Client: A methionine sits on a loop at this site, right beside a histidine. What protein is this, and what do we start from?

Consultant: The target is a DUF4156 domain-containing protein from Bdellovibrionales. Every structure and binding effect discussed here is computed, with none measured.

Client: Here is the target: MKFYMGILLASLFIAGCSSQPIVPTSKDIEVTRKELPDCENLGNLTGKSMHATGGKEQALEDLKDQAADKGATHVQVHQFSSMGTAVTGTLYKCK

And the starting minibinder: DELEIIKKIFFIMYVVQEYIKEFKKKRKKKEKLSKREIRRLKRYLKRGMPSVKELIKKLKKSGADPEIIKMLEIMYKVKKKDVNKVLKLLN

The predicted pose of the binder on its target:
């Protein structure tokens, strides 16, 4: 029983092996409210939502997408617009 | 409410117009857009116009002033023509 469990775990580990390397994307951008003085400041951007519904989540996603395009690792979020359709932030490259 | 929907329509139309202006400026200067810039421009244009259409439809269902609806539909049709021209040039 324990011997078969070890084989099953090894089989799942091999079968679940991903051949895709980790590439920086908007999902990998770390969001903070704090300044990051030890990181390279890449400037400020505004994320925008073009969606009919929602707002803040799509605007933040857009900001993170733009940040990834500029090679950022972190975004300091500053302010959402009153409608929640826009958000400003500062881009940082850390590490 | 109706005011919030109208504000969203104007916001989206404003953002679309600003990106069209930027595209036209770069064409006049014979500057090429990067692949990143093209992708983002396409994304904004392809998302924005259906969203405006959906929001106008919501205003109609809510019983908004017919004169306001007529104005917004005219603005939508004009902007959609401009957007379609830009999208053709990007392909």
């Amino acid at each position: 029983m324990k011997f078969y469990m070890g084989i099953l775990l090894a089989s799942l580990f091999i079968a679940g092996c991903s051949s895709q390397p980790i590439v920086p994307t908007s999902k990998d951008i770390e969001v903070t409210r704090k300044e990051l003085p030890d990181c390279e400041n890449l400037g400020n951007l505004t994320g925008k939502s073009m969606h009919a519904t929602g707002g803040k989540e799509q605007a933040l996603e857009d900001l993170k997408d733009q940040a990834a395009d500029k090679g950022a690792t972190h975004v300091q979020v500053h302010q959402f617009s009153s409608m929640g359709t826009a958000v400003t932030g500062t881009l940082y490259k850390c590490k | 409410d109706e005011l919030e929907i109208i504000k969203k329509i104007f916001f989206i139309m404003y953002v679309v117009q600003e990106y069209i202006k930027e595209f036209k400026k770069k064409r006049k200067k014979k500057e090429k857009l990067s692949k990143r810039e093209i992708r983002r421009l396409k994304r904004y244009l392809k998302r924005g116009m259906p969203s405006v259409k959906e929001l106008i439809k919501k205003l109609k269902k809510s019983g908004a002033d017919p004169e306001i609806i007529k104005m917004l539909e005219i603005m939508y049709k004009v902007k959609k023509k401009d957007v379609n021209k830009v999208l053709k040039l990007l392909n």

How do they meet?

Consultant: The target's M50 belongs to a loop that continues through H51, A52, T53 and G54. Nearby lie its K48, M83 and T85, and a helix bearing D62, D65, Q66 and D69. The binder's first two helices cover this site. Mutations always refer to the binder, and each trial is compared with the baseline, the best design so far.

Client: What does I12→G do, in the first helix?

Consultant: It is predicted to bind far worse. I12 rests against the target's M50, and with glycine there is no reliable placement of the binder. Glycine removes the hydrophobic side chain and tends to loosen a helix, so either effect could be responsible.

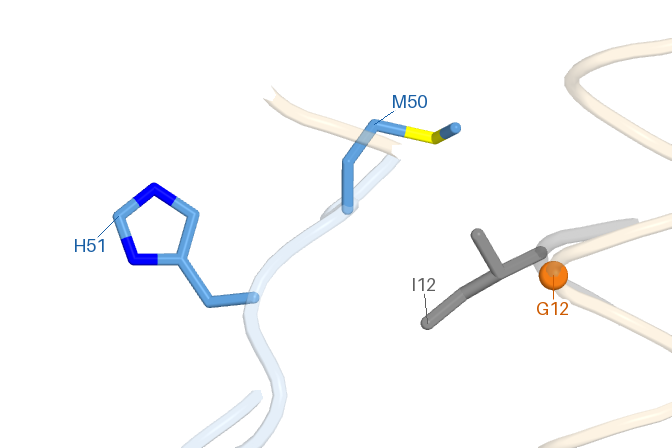
I12→G overlaid on the baseline near target M50 and H51, with the old side chain gray, the new one orange and target residues blue. Dashes in these pictures mark polar contacts in a single prediction; some don't hold up in repeat predictions, and the text doesn't count them.

Client: How about R36→K + R39→N + G48→W, in the second helix?

Consultant: That ranks far lower, with no convincing complex. Both arginines engage the target's D69, R36 through a backbone hydrogen bond and R39 through a salt bridge, which asparagine cannot form. The binder's G48 only grazes target M50 and may leave no room for tryptophan. The three effects cannot be separated.

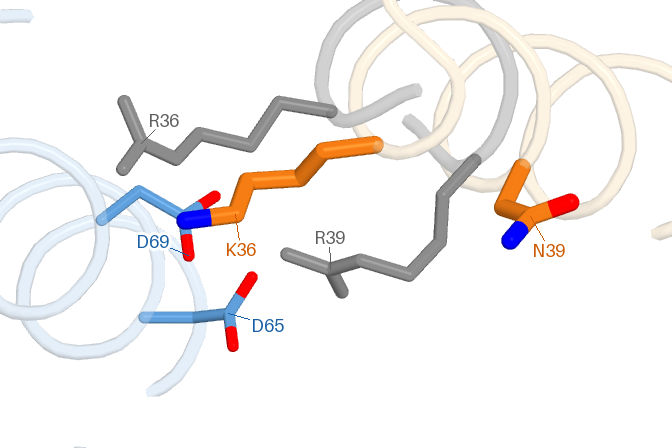
R36→K and R39→N overlaid on the baseline near target D65 and D69.

Client: And R36→Q alone?

Consultant: It is predicted to boost binding and becomes the baseline. Glutamine still lies against the target's D69 but gives up the backbone hydrogen bond, while binder Y44 loses its hydrogen bond to target Q66. Those losses do not explain the gain, though they suggest neither bond is essential.

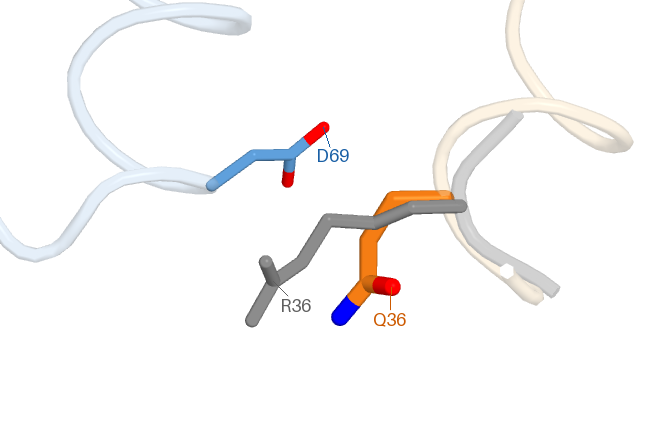
R36→Q beside target D69.

Client: What happens with Y44→L, in the second helix?

Consultant: It is predicted to diminish binding, so tyrosine stays. Y44 touches the target's M50 and D62 and hydrogen-bonds to the latter, whereas leucine keeps only M50. Binder R40 also shifts its salt bridge from target D65 to D62, and binder K7 and F11 slip off target M83 and A86, respectively. The shorter, branched leucine may fill this space less well.

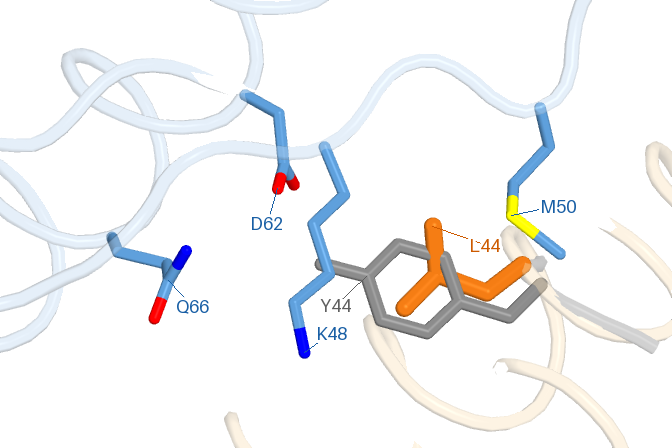
Y44→L among target K48, M50, D62 and Q66.

Client: What about K8→R + Q17→S + Y44→M?

Consultant: It ranks about level, and the baseline stands. K8 hydrogen-bonds to the target's backbone at A52 and G54; arginine adds H51 and T53, though it leaves T85. M44 lies against target K48 and M50 but lacks tyrosine's bond to D62, and position 17 makes no lasting contact either way. Binder R40 trades target D65 and D69 for D62, so gains and losses may cancel.

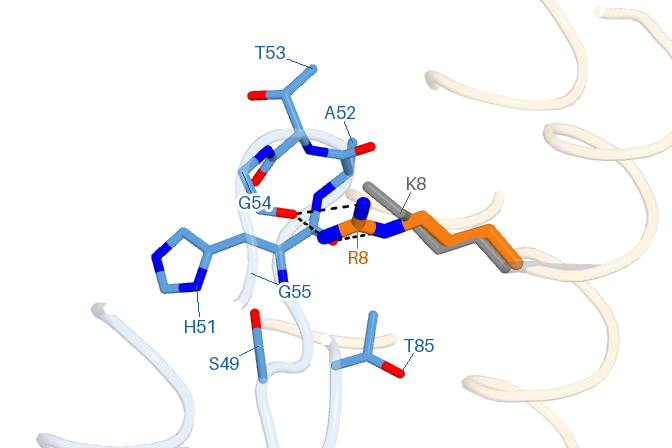
K8→R beside the target loop from H51 to G55, with S49 and T85.

Client: How does R40→Y + R43→I + S51→Q fare?

Consultant: It is predicted to bind much worse, and no dependable pose emerges. In the baseline, R40 forms salt bridges with the target's D65 and D69, and R43 with D62 and D65. Neither replacement carries a charge. The binder's small S51 hydrogen-bonds to the target backbone at M50 and A52, where glutamine may be too long. Any of these could account for the drop.

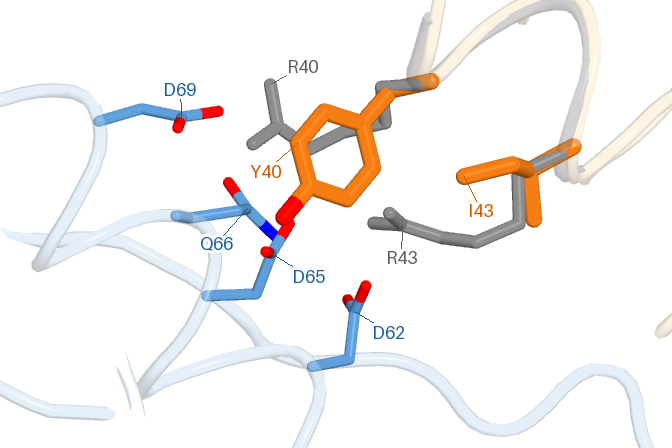
R40→Y and R43→I overlaid on the baseline near target D62, D65, Q66 and D69.

Client: And R39→E + R43→K + L55→V?

Consultant: This ranks far lower, without a trustworthy pose. R39 pairs with the target's D65 and D69, which would probably repel glutamate. Lysine keeps R43's charge but has less reach toward target D62 and D65, and valine shortens a side chain resting on target A52. Charge reversal is a plausible cause, but it is not tested alone.

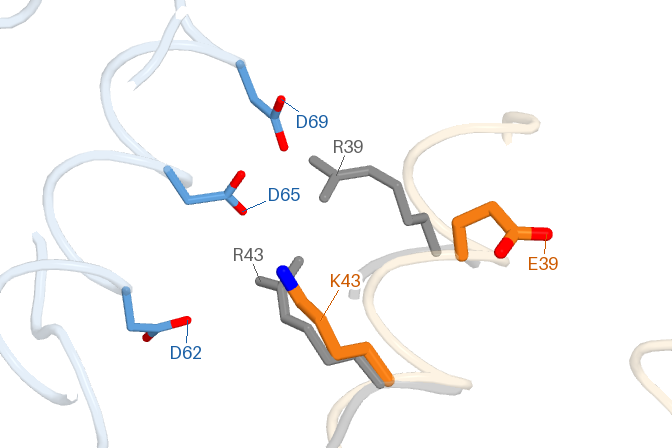
R43→K and R39→E overlaid on the baseline near target D62, D65 and D69.

Client: What does K8→R + V15→T + Y44→M give?

Consultant: It is predicted to bind better, and all three mutations carry forward. R8 hydrogen-bonds to the target backbone at H51, A52 and G54 and leans on A52 and T53; its broad guanidinium group suits a run of backbone carbonyls. M44 again meets target K48 and M50, while T15 keeps valine's contact with M50 but loses K48. This differs from the earlier R8 and M44 variant only at positions 15 and 17, and the contacts do not clearly explain its advantage.

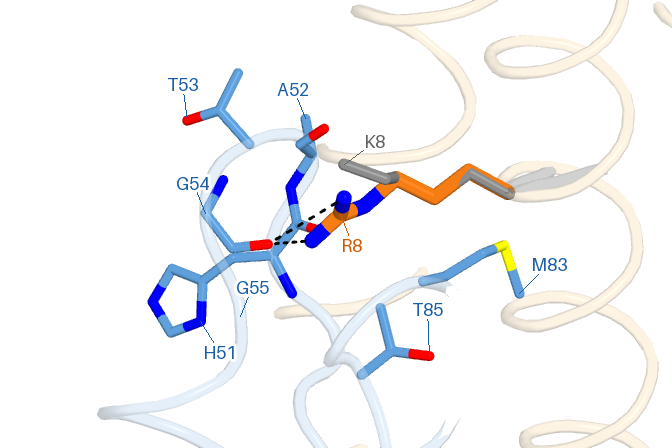
K8→R near target H51 to G55, M83 and T85, with the old binder overlaid on the new pose.

Client: What comes of K7→Q + F11→M + L55→H?

Consultant: They are predicted to diminish binding sharply, leaving the pose uncertain. F11 spreads its ring across the target's K48, M83 and T85, a surface that flexible methionine may cover poorly. Histidine puts a polar ring where L55 meets target A52. K7 only brushes target M83, so I suspect the other two more, without being able to choose.

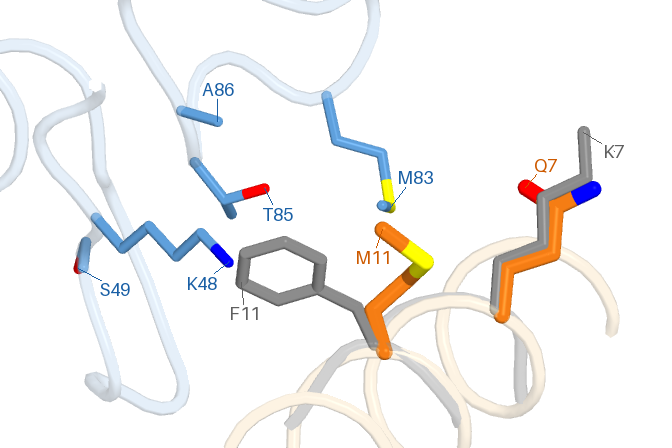
F11→M and K7→Q overlaid on the baseline near target K48, S49, M83, T85 and A86.

Client: And R27→H, in the first helix?

Consultant: Predicted binding is essentially unchanged, so it is not kept. Neither residue has a persistent contact with the target. Binder R39 regains a salt bridge to target D65, with no evident benefit.

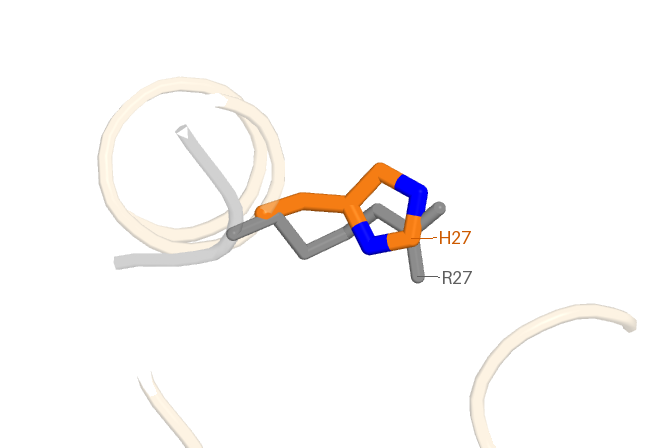
R27→H, with no target residue close enough to draw.

Client: How about F11→Y + I12→A + M44→R?

Consultant: That is predicted to bind far worse, with no settled pose. All three alter the hydrophobic center. Tyrosine adds a hydroxyl to the ring lying on target K48, M83 and T85, alanine shrinks the contact with target M50, and arginine brings positive charge beside target K48. The result fits that of I12→G, but cannot be pinned on position 12.

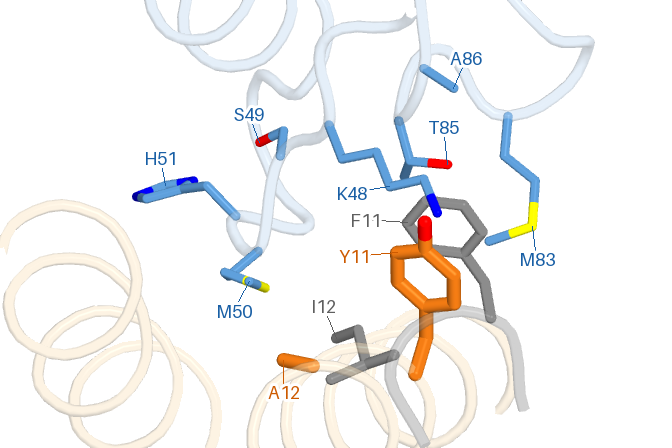
F11→Y and I12→A overlaid on the baseline near target K48, M50, M83 and T85.

Client: What about N84→E, in the third helix?

Consultant: It ranks much the same, and the baseline stays. Neither side chain engages the target, so the new charge probably has little to act on.

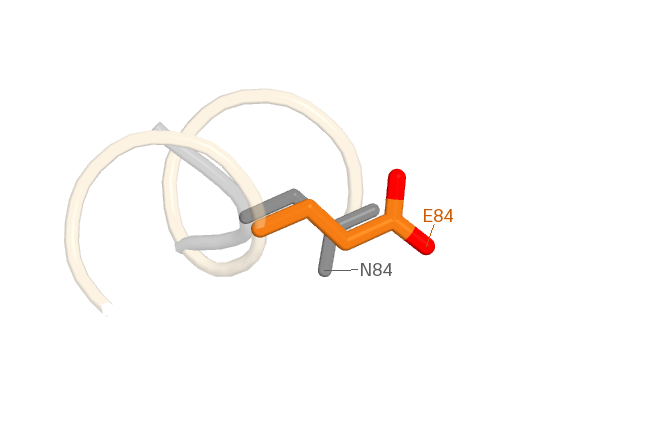
N84→E, with no target residue within drawing range.

Client: And Q17→S by itself?

Consultant: Predicted binding holds steady, and glutamine is retained. Position 17 stays out of regular contact with either residue. That makes serine an unlikely handicap in the earlier combination, although the background differs.

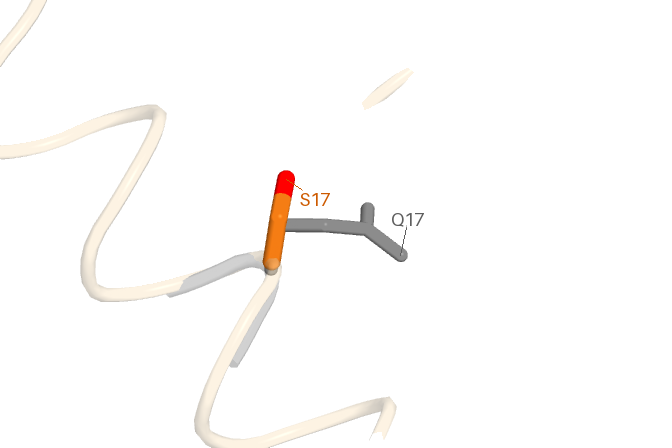
Q17→S, with no target residue nearby to show.

Client: What does R40→S + G48→L + K58→S do?

Consultant: It ranks much lower and yields no credible complex. R40 now forms a salt bridge with the target's D62 and rests on Q66, both probably beyond serine's reach. Leucine could crowd target M50, as tryptophan might at the same position, while K58 merely skims target T53. Lost charge and added bulk are both possible causes.

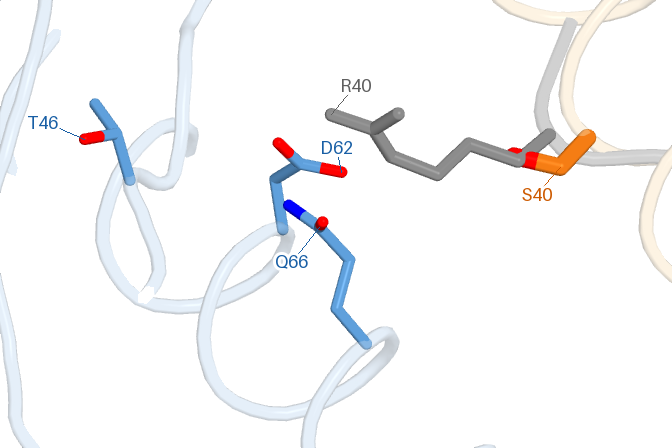
R40→S overlaid on the baseline near target T46, D62 and Q66.

Client: How does Y19→L + S34→T + E37→A turn out?

Consultant: It is predicted to boost binding and becomes the new baseline. In the loop before the second helix, S34 has no stable contact, but T34 sits against the target's D69 and hydrogen-bonds to it. A37 just reaches D69, and removing glutamate may ease repulsion there. L19 drops tyrosine's faint contact with target K48. The changes near D69 are an appealing explanation, but the credit belongs to the set.

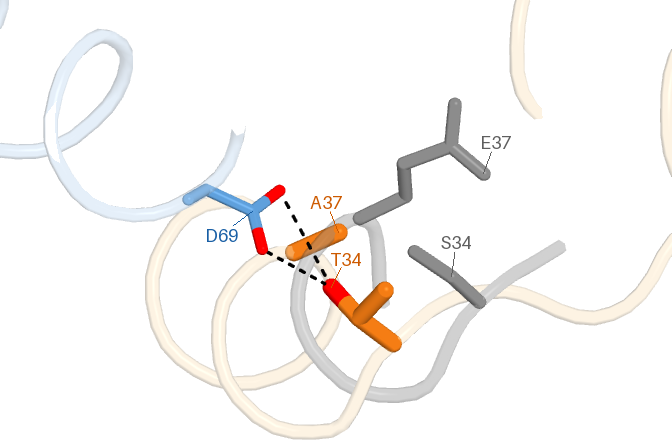
S34→T and E37→A beside target D69.

Client: And T15→V + I20→V + Q36→R?

Consultant: They rank about even with the baseline and are not adopted. R36 extends beyond the target's D69 to touch D65 and A68, forming a salt bridge with D65. V15 touches target K48 and M50, as T15 does in this baseline, and position 20 stays clear. Undoing two accepted mutations has no net cost here, so their value may depend on their neighbors.

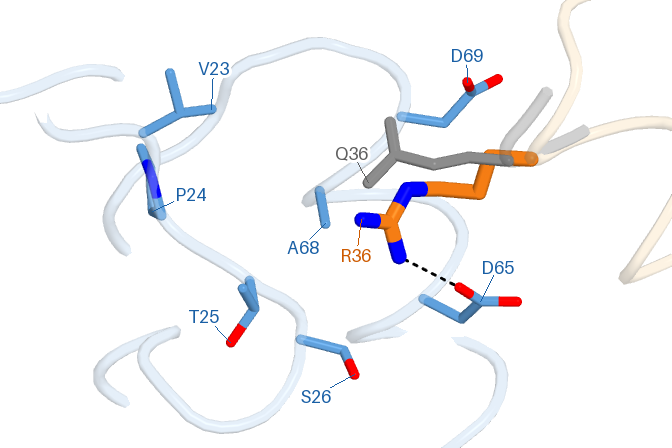
Q36→R near target P24, D65, A68 and D69.

Client: What about R8→K + Q36→L + R40→H?

Consultant: That is predicted to bind much worse, and the binder finds no reliable position. R8 hydrogen-bonds along the target backbone from H51 to G54, though earlier baselines manage with lysine. Leucine puts a nonpolar group against target D69, and histidine, short and mostly neutral, is unlikely to keep R40's salt bridge to target D62. No single culprit is established.

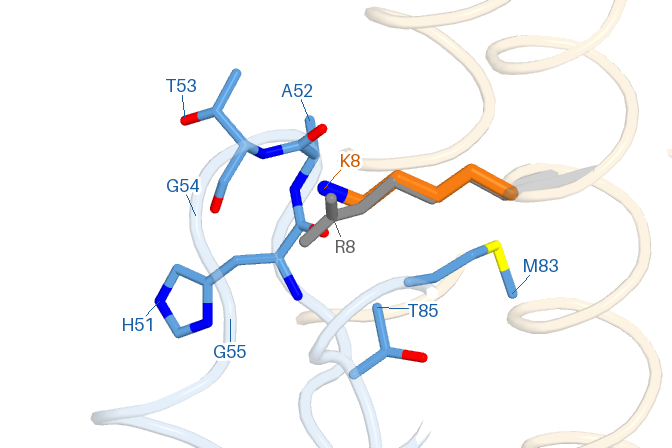
R8→K overlaid on the baseline near target H51 to G55, M83 and T85.

Client: Where does that leave the design?

Consultant: The best design carries K8→R + V15→T + Y19→L + S34→T + R36→Q + E37→A + Y44→M. It is predicted to bind far better than the start, with a confidently modelled interface.

Its sequence is: DELEIIKRIFFIMYTVQELIKEFKKKRKKKEKLTKQAIRRLKRMLKRGMPSVKELIKKLKKSGADPEIIKMLEIMYKVKKKDVNKVLKLLN

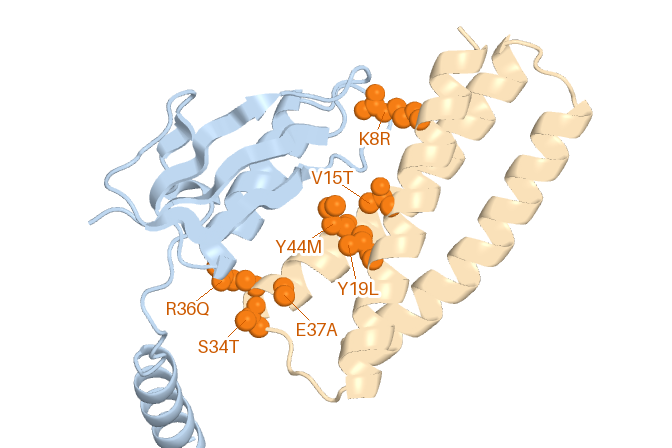
The final complex, with the target pale blue, the binder pale orange and the side chains that differ from the start as orange spheres.

Client: So what does this target want from a binder?

Consultant: The predictions favor a hydrophobic center around the target's M50 and K48, built from binder F11, I12 and M44, with threonine or valine at 15. Tyrosine also serves at 44, where leucine ranks lower. Along the target's H51 to G54 loop, they favor backbone hydrogen bonds from binder R8 and S51, supported by packing from R47, E54 and L55.

At the target's acidic helix, they favor binder R40 facing D62 and R43 facing D62 and D65. Near target D69, neutral polar T34 and Q36 fit well, and an extra salt bridge brings no assured gain.

They disfavor glycine at binder position 12. On the weaker evidence of combined mutations, they also argue against replacing F11, L55 or the arginines at 39, 40 and 43, placing negative charge opposite the aspartates, and enlarging the binder's G48 or S51. Substitutions at binder positions 17, 27 and 84, outside the interface, make little predicted difference.